Researcher: The target is a methyltransferase from Actinomycetes, possibly a single domain of it: MDSPTWQQVNISFPDWTRAEHTALKHLAPTVFAAEDDGAITAWFHIRKRPCWRLRYLPSTDAGSQIGRLLDVLTTAGHITGWTPIVYEPEIHAFGGTEAMETAHRFFHHDSRGLLTYLRDGDQAAGGHRREISLLLCSALMRAADLDWYEQGDVWARVAAHRPLPVGRRSTARQRTAVQRLITVDADFQTCENALLARTREWARAYTTAGHELSSLTAAGALHRGLRDVLAHHVIFAWNRLGLPYATQAALAATAKDVVFGPNPTTYDKASPATTSAGAPDPAQSRR

The starting design is a 64-residue minibinder: MKIYKFFKKIYKKIMRKLNKLFFKLADNLSEEETDKLQEKFNEINRELYKGLMKIKEIEEKISS

Predicted starting complex, target first:
């Protein structure tokens, strides 16, 4: 079987503040149709101001179709243009070659699920993206077989990459709200809540990725620590979702504080849950 | 491995019930009272987790 090469285009928008609206209206239908028609077999996006980066696997002889479709959008004035860029997958960061294949499948289904969710929802549905993302990332970690403190360690690793400004702390209301979301143990597949029902296929992407990462770990085929890989996936998912840096910092710090407590502590990253590597519980280190 | 997994399931069940209790108790508390309650729940969780990790450590030694 051929191994087609990932392509990347950077797509520029005339108004960054409306880039999501433009992408939902004009870009997503283009990409969905290309996938449905078999012109591309996999794809995902990353939002990096001032562009959306679209990465995709073309079918053997369909490599120019995405560029032609983007030229139509450019001529229509929906985008200002596009630039082909070499895509270099972060193979080590995601845990090696086999884990990168898991990551690409996950990115694909997360991108399609997210854009479908935003397309089908009204303005209120889009306003719940923070809450839905916490539910999904927690499901990812549980599917990867992490216990509560291992999940907290992942949140702490995300917070280390997205630090809060000096002196800022989570509030009790923020911690209670986040705790409700990251302790949800309900099966997404059987949930009767209408909002969560719309996310079933999207949620399956997260649980499938978590199960695959757990299997790679058990087989000795994950070549970076599972908690580091999961933290990188959370950051990447939030960059697909379009969360601002300050929001990412607040969410990660609040989730960490739910698990470990809000008070400043020192922690040892070599202190495992059962001899595993990871940041210690900051609340346990408080004194 | 079998012993650890059994107690891990029990630990998860206890934690689900403790979280439900936390939300029942916290619904009408002030911010300060909620912080104190959360700290007590975190203390309980830490002690339960220490016990679980000791079981895992012992089982790993027997298996090595």
């Amino acid at each position: 079987m051929d191994s087609p090469t990932w392509q990347q285009v950077n797509i520029s928008f005339p108004d960054w503040t409306r880039a999501e609206h433009t992408a939902l209206k004009h870009l997503a239908p283009t990409v969905f149709a290309a996938e449905d028609d078999g012109a591309i077999t996999a794809w995902f996006h990353i939002r990096k101001r001032p562009c959306w980066r679209l990465r995709y696997l073309p079918s053997t002889d369909a490599g120019s179709q995405i560029g032609r479709l983007l030229d139509v959008l450019t001529t229509a004035g929906h985008i200002t243009g596009w630039t082909p860029i070499v895509y270099e997958p972060e193979i080590h960061a995601f845990g090696g070659t086999e884990a990168m294949e898991t990551a690409h499948r996950f990115f694909h289904h997360d991108s399609r699920g997210l854009l479908t969710y935003l397309r089908d929802g009204d303005q209120a549905a889009g306003g719940h993206r923070r809450e839905i993302s916490l539910l999904l990332c927690s499901a990812l970690m549980r599917a990867a077989d992490l216990d509560w403190y291992e999940q907290g360690d992942v949140w702490a690793r995300v917070a280390a990459h997205r630090p809060l400004p000096v002196g800022r702390r989570s509030t009790a209301r923020q911690r209670t709200a986040v705790q409700r979301l990251i302790t949800v143990d309900a099966d997404f597949q059987t949930c009767e809540n209408a909002l969560l029902a719309r996310t079933r296929e999207w949620a399956r992407a997260y649980t499938t990725a978590g199960h695959e990462l757990s299997s790679l770990t058990a087989a000795g085929a994950l070549h970076r620590g599972l908690r580091d890989v999961l933290a990188h996936h959370v950051i990447f998912a939030w960059n697909r979702l379009g969360l601002p840096y300050a929001t990412q910092a607040a969410l990660a710090a609040t989730a960490k504080d739910v698990v470990f407590g809000p008070n400043p502590t020192t922690y040892d990253k070599a202190s495992p849950a059962t001899t595993s590597a990871g940041a210690p519980d900051p609340a346990q280190s408080r004194r | 491995m079998k012993i650890y997994k059994f107690f891990k399931k029990i630990y998860k069940k206890i934690m689900r019930k403790l979280n439900k209790l936390f939300f029942k108790l916290a619904d009408n508390l002030s911010e300060e009272e909620t912080d104190k309650l959360q700290e007590k729940f975190n203390e309980i969780n830490r002690e339960l987790y220490k016990g679980l990790m000791k079981i895992k450590e012992i089982e790993e030694k027997i298996s090595s």

Modeller: All structures and binding outcomes here are computational predictions, not experimental measurements.

Researcher: What does N19M do, in the binder's first helix?

Modeller: It ranks worse than the starting design, which remains the baseline. Binder Asn19 hydrogen-bonds to target Gln179 and rests against Thr183. Methionine has no amide to make that bond, which may be why the binder no longer has a reliable placement.

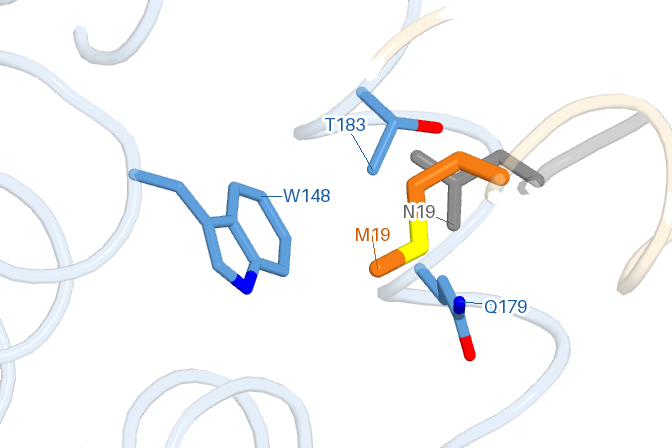
N19M with target Trp148, Gln179 and Thr183, showing the old side chain in gray, the new one in orange and target residues in blue. In every panel, a dashed line is a polar contact in that particular model; the text follows the consensus of the predictions, so the two can differ.

Researcher: And R46S, in the second helix?

Modeller: Computed binding goes down, so the baseline stays. Binder Arg46 hydrogen-bonds through its backbone to target Tyr149, whereas the serine candidate's position on the target is uncertain. Serine has the same backbone groups, so that contact does not explain the loss.

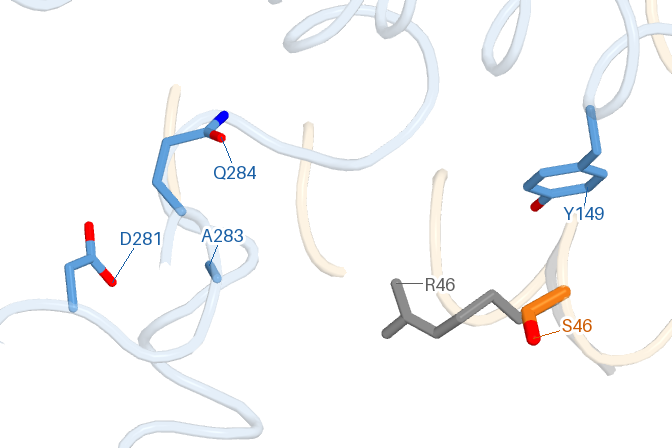
R46S with target Tyr149, Asp281, Ala283 and Gln284.

Researcher: How does Y49M fare, a turn further along?

Modeller: It is a predicted loss and is dropped. Binder Tyr49 hydrogen-bonds to target Asp147 and lies against both Asp147 and Tyr149. No dependable arrangement emerges with methionine, plausibly because it offers neither the flat ring nor the hydroxyl.

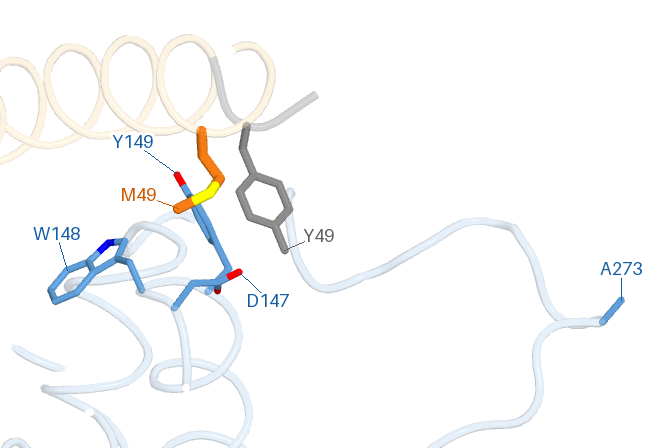
Y49M with target Asp147, Trp148, Tyr149 and Ala273.

Researcher: Back at position 19, what about N19D?

Modeller: This candidate is less likely to bind, by the model, so binder Asn19 stays. Again the placement is unreliable. Aspartate is about the size of asparagine, but it is charged and its side chain cannot donate a hydrogen bond. Together with the methionine result, this suggests that a neutral amide suits the spot beside target Gln179 and Thr183.

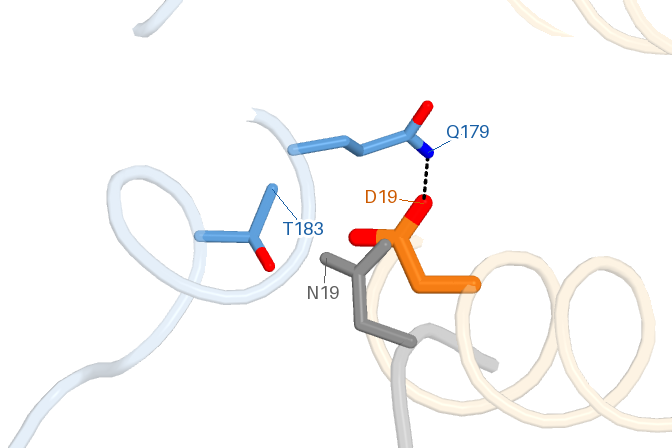
N19D with target Gln179 and Thr183.

Researcher: What happens with F23L, in the first helix?

Modeller: It brings a large predicted gain and becomes the baseline. Leucine touches the same target residues as phenylalanine, Thr176, Gln179 and Arg180, but the binder shifts. Binder Lys8 trades its salt bridge with target Asp145 for one with Glu150, and binder Lys8 and Tyr11 both settle against target Asp147. Binder Gln38 loses its hydrogen bond to target Gln179. The smaller hydrophobic side chain may let the whole binder seat better.

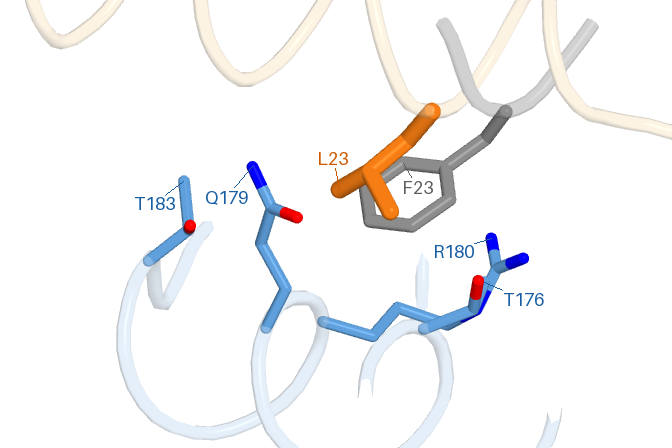
F23L with target Thr176, Gln179, Arg180 and Thr183.

Researcher: And S63K, near the binder's C-terminus?

Modeller: Computed binding is essentially unchanged, and the substitution is not kept. Neither serine nor lysine makes a lasting contact with the target from this end of the second helix, so the added charge apparently has no partner.

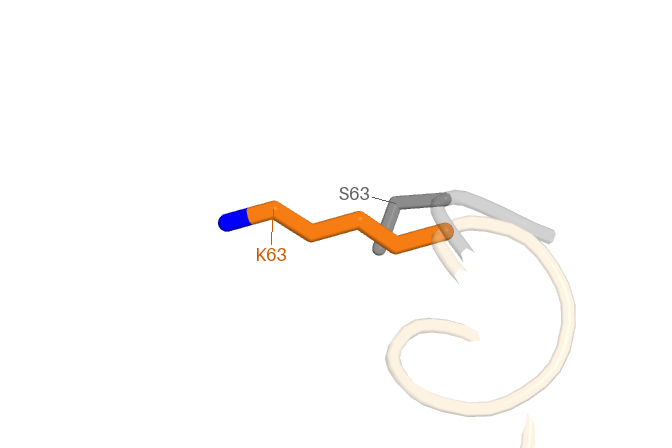
S63K, with no target residue near enough to show.

Researcher: What does K56I do, in the same helix?

Modeller: It ranks far worse, so binder Lys56 stays. Neither side chain consistently touches the target, yet binder Tyr49 loses its hydrogen bond and packing with target Asp147. The effect seems indirect, and the contacts do not reveal how it arises.

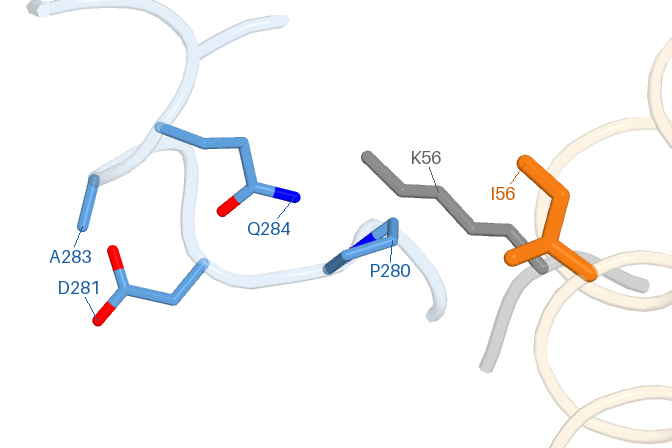
K56I with target Pro280, Asp281, Ala283 and Gln284.

Researcher: How about K9E, a charge reversal in the first helix?

Modeller: Computed binding goes up, and the baseline now carries F23L and K9E. Binder Lys9 has no stable target contact, while Glu9 sits near target Asp145. Like charges should repel, so this contact does not account for the gain. Glutamate might instead ease repulsion within the lysine-rich binder helix.

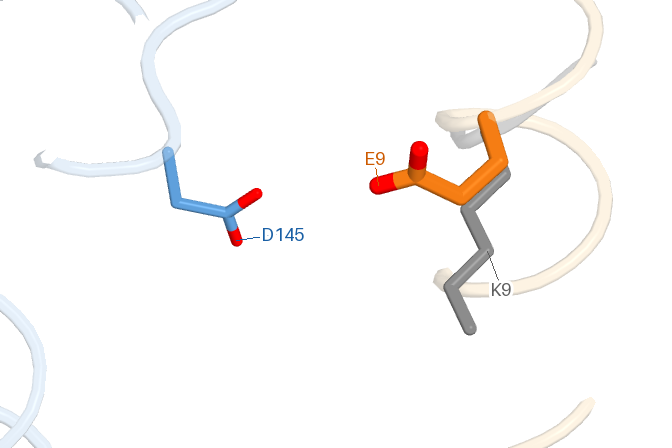
K9E with target Asp145.

Researcher: And K12R, one turn along?

Modeller: That is a large predicted loss, and it is discarded. Binder Lys12 forms a salt bridge with target Asp145 and leans on Asp147. Arginine pairs with target Asp185 instead and comes close to the positive Arg142. Binder Lys8 picks up a bridge to target Asp145, binder Glu9 is no longer near that aspartate, and binder Tyr11 leaves target Tyr149. Although the charge is conserved, the longer, broader side chain seems to upset the local pairing.

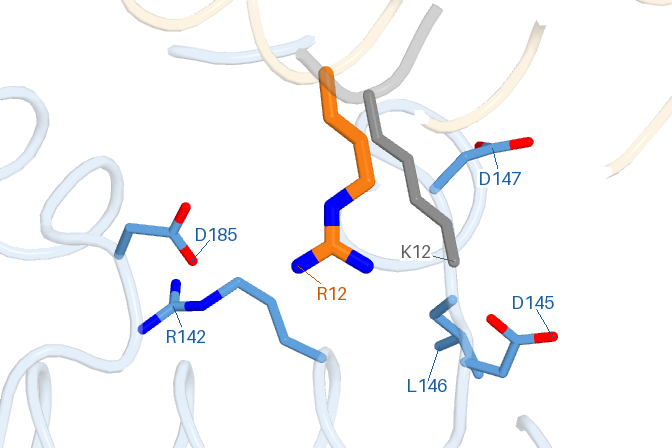
K12R with target Arg142, Asp145, Leu146, Asp147 and Asp185.

Researcher: What about E31D, early in the second helix?

Modeller: It ranks about level with the baseline, which keeps Glu31. Both acids rest against target Ala172, so the difference in length appears to matter little.

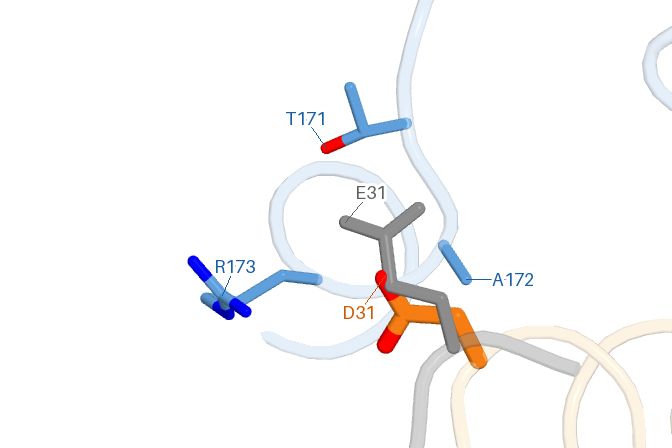
E31D with target Thr171, Ala172 and Arg173.

Researcher: How does K8H fare, in the first helix?

Modeller: By the model, it is much less likely to bind, so lysine stays. Binder Lys8 hydrogen-bonds to the backbone of target Asp145, lies against Asp147 and forms a salt bridge with Glu150. Histidine touches and hydrogen-bonds to Asp147 alone, probably because it is shorter and mostly neutral. Binder Gln38 gains a bond to the backbone of target Val258, but binder Tyr11 parts from target Tyr149, and binder Tyr49 from target Asp147.

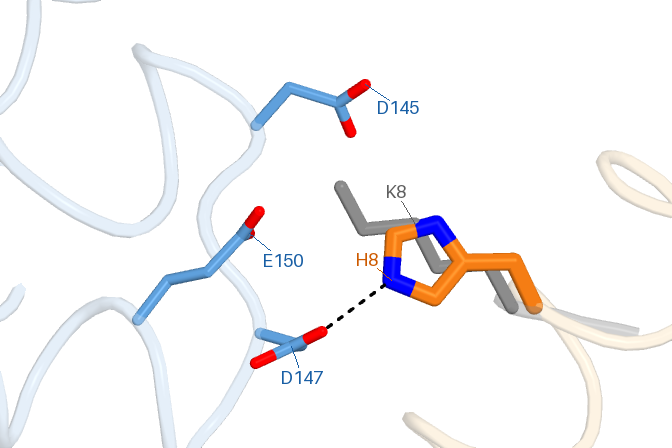
K8H with target Asp145, Asp147 and Glu150.

Researcher: And Y49F, in the second helix?

Modeller: Computed binding goes down sharply, and the baseline stands. Without the hydroxyl, binder residue 49 loses its hydrogen bond and packing with target Asp147, and the ring lies against Tyr149 and Pro272. Binder Lys8 loses its bond to target Asp145, and binder Tyr11 its contact with target Tyr149. New bonds from binder Glu31 and Gln38 to the target backbone, at Ala172 and Val258 respectively, do not compensate. Since methionine also ranks worse, the hydroxyl likely helps anchor this region.

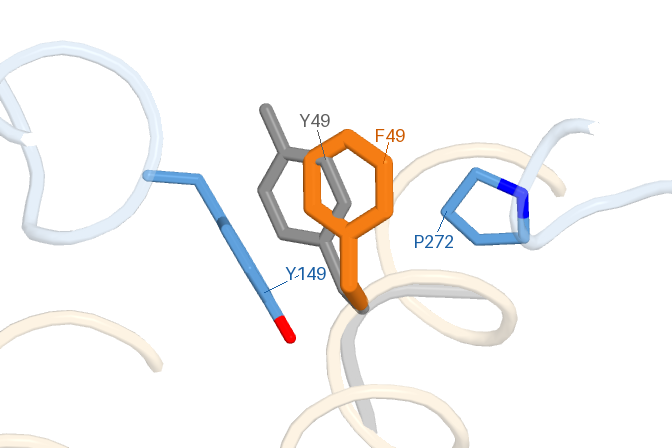
Y49F with target Tyr149 and Pro272, the old binder superimposed on the new pose.

Researcher: What does T34I do, earlier in that helix?

Modeller: It ranks better and joins F23L and K9E in the baseline. Threonine and isoleucine both sit against target Ala172, and binder Gln38 gains a hydrogen bond to the backbone of target Val258. That bond also appears in much poorer candidates, so a likelier reason is that nonpolar isoleucine better matches alanine's methyl group.

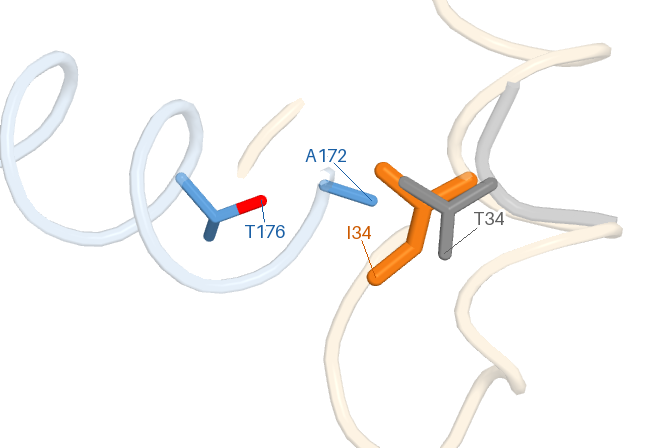
T34I with target Ala172 and Thr176.

Researcher: How about E31K, a turn before it?

Modeller: The predicted loss is large, so binder Glu31 is retained. Glutamate rests against target Ala172, which lysine only grazes. Because aspartate is tolerated, charge may matter more than length here, perhaps because target Arg173 is nearby, though no salt bridge to it is predicted.

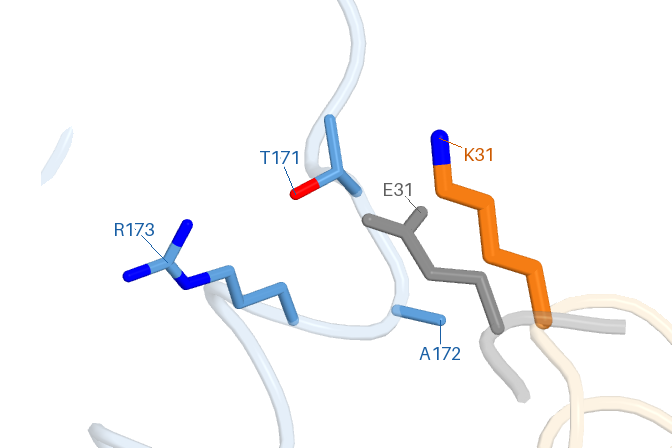
E31K with target Thr171, Ala172 and Arg173.

Researcher: And R46V, midway along the second helix?

Modeller: There is no appreciable predicted change, and Arg46 stays. In this baseline the arginine only brushes target Tyr149, while valine hydrogen-bonds to it through the binder backbone. The arginine side chain therefore looks dispensable here. Serine's loss comes on a different baseline, so the two substitutions are not directly comparable.

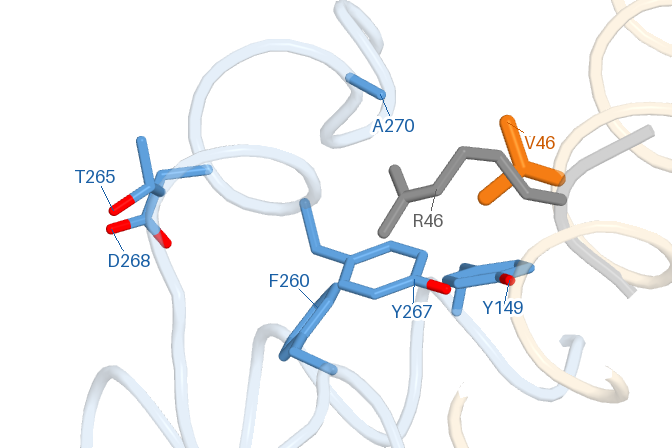
R46V with target Tyr149, Phe260, Thr265, Tyr267, Asp268 and Ala270.

Researcher: Which design is best overall?

Modeller: The one carrying K9E, F23L and T34I, which ranks far better than the start and has a confidently predicted interface. Its sequence is: MKIYKFFKEIYKKIMRKLNKLFLKLADNLSEEEIDKLQEKFNEINRELYKGLMKIKEIEEKISS

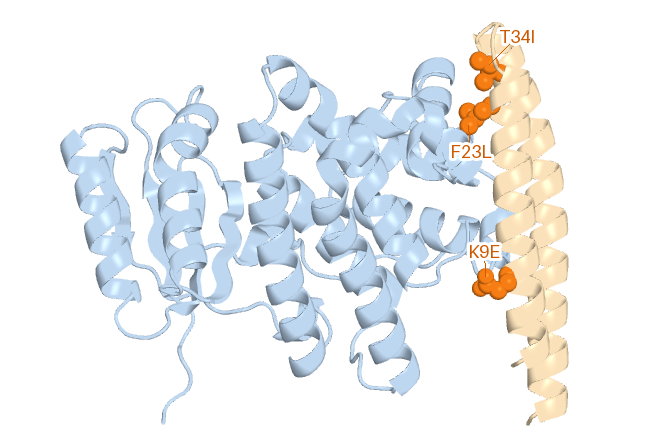
The whole final complex, with the target in pale blue, the binder in pale orange and the side chains changed by K9E, F23L and T34I as orange spheres.

Researcher: What does this target want from a binder?

Modeller: At the target's acidic patch of Asp145, Asp147 and Glu150, the predictions favor lysines at binder positions 8 and 12 and a tyrosine at 49. Along the target helix from Ala172 to Thr183, they favor a neutral amide at binder position 19, leucine over phenylalanine at 23, an acid at 31 and isoleucine over threonine at 34. Binder Asp27 and Asp35 add modelled salt bridges to target Arg180 and Arg175, though no substitution tests them. Glutamate at binder position 9 and lysine at 56 are also preferred, for reasons the contacts leave open.

The predictions argue against a positive charge at binder position 31, methionine or aspartate at 19, and, on the starting design, serine at 46. They also warn against seemingly mild swaps at the acidic patch: histidine at 8, arginine at 12 and phenylalanine at 49 each bring a large predicted loss.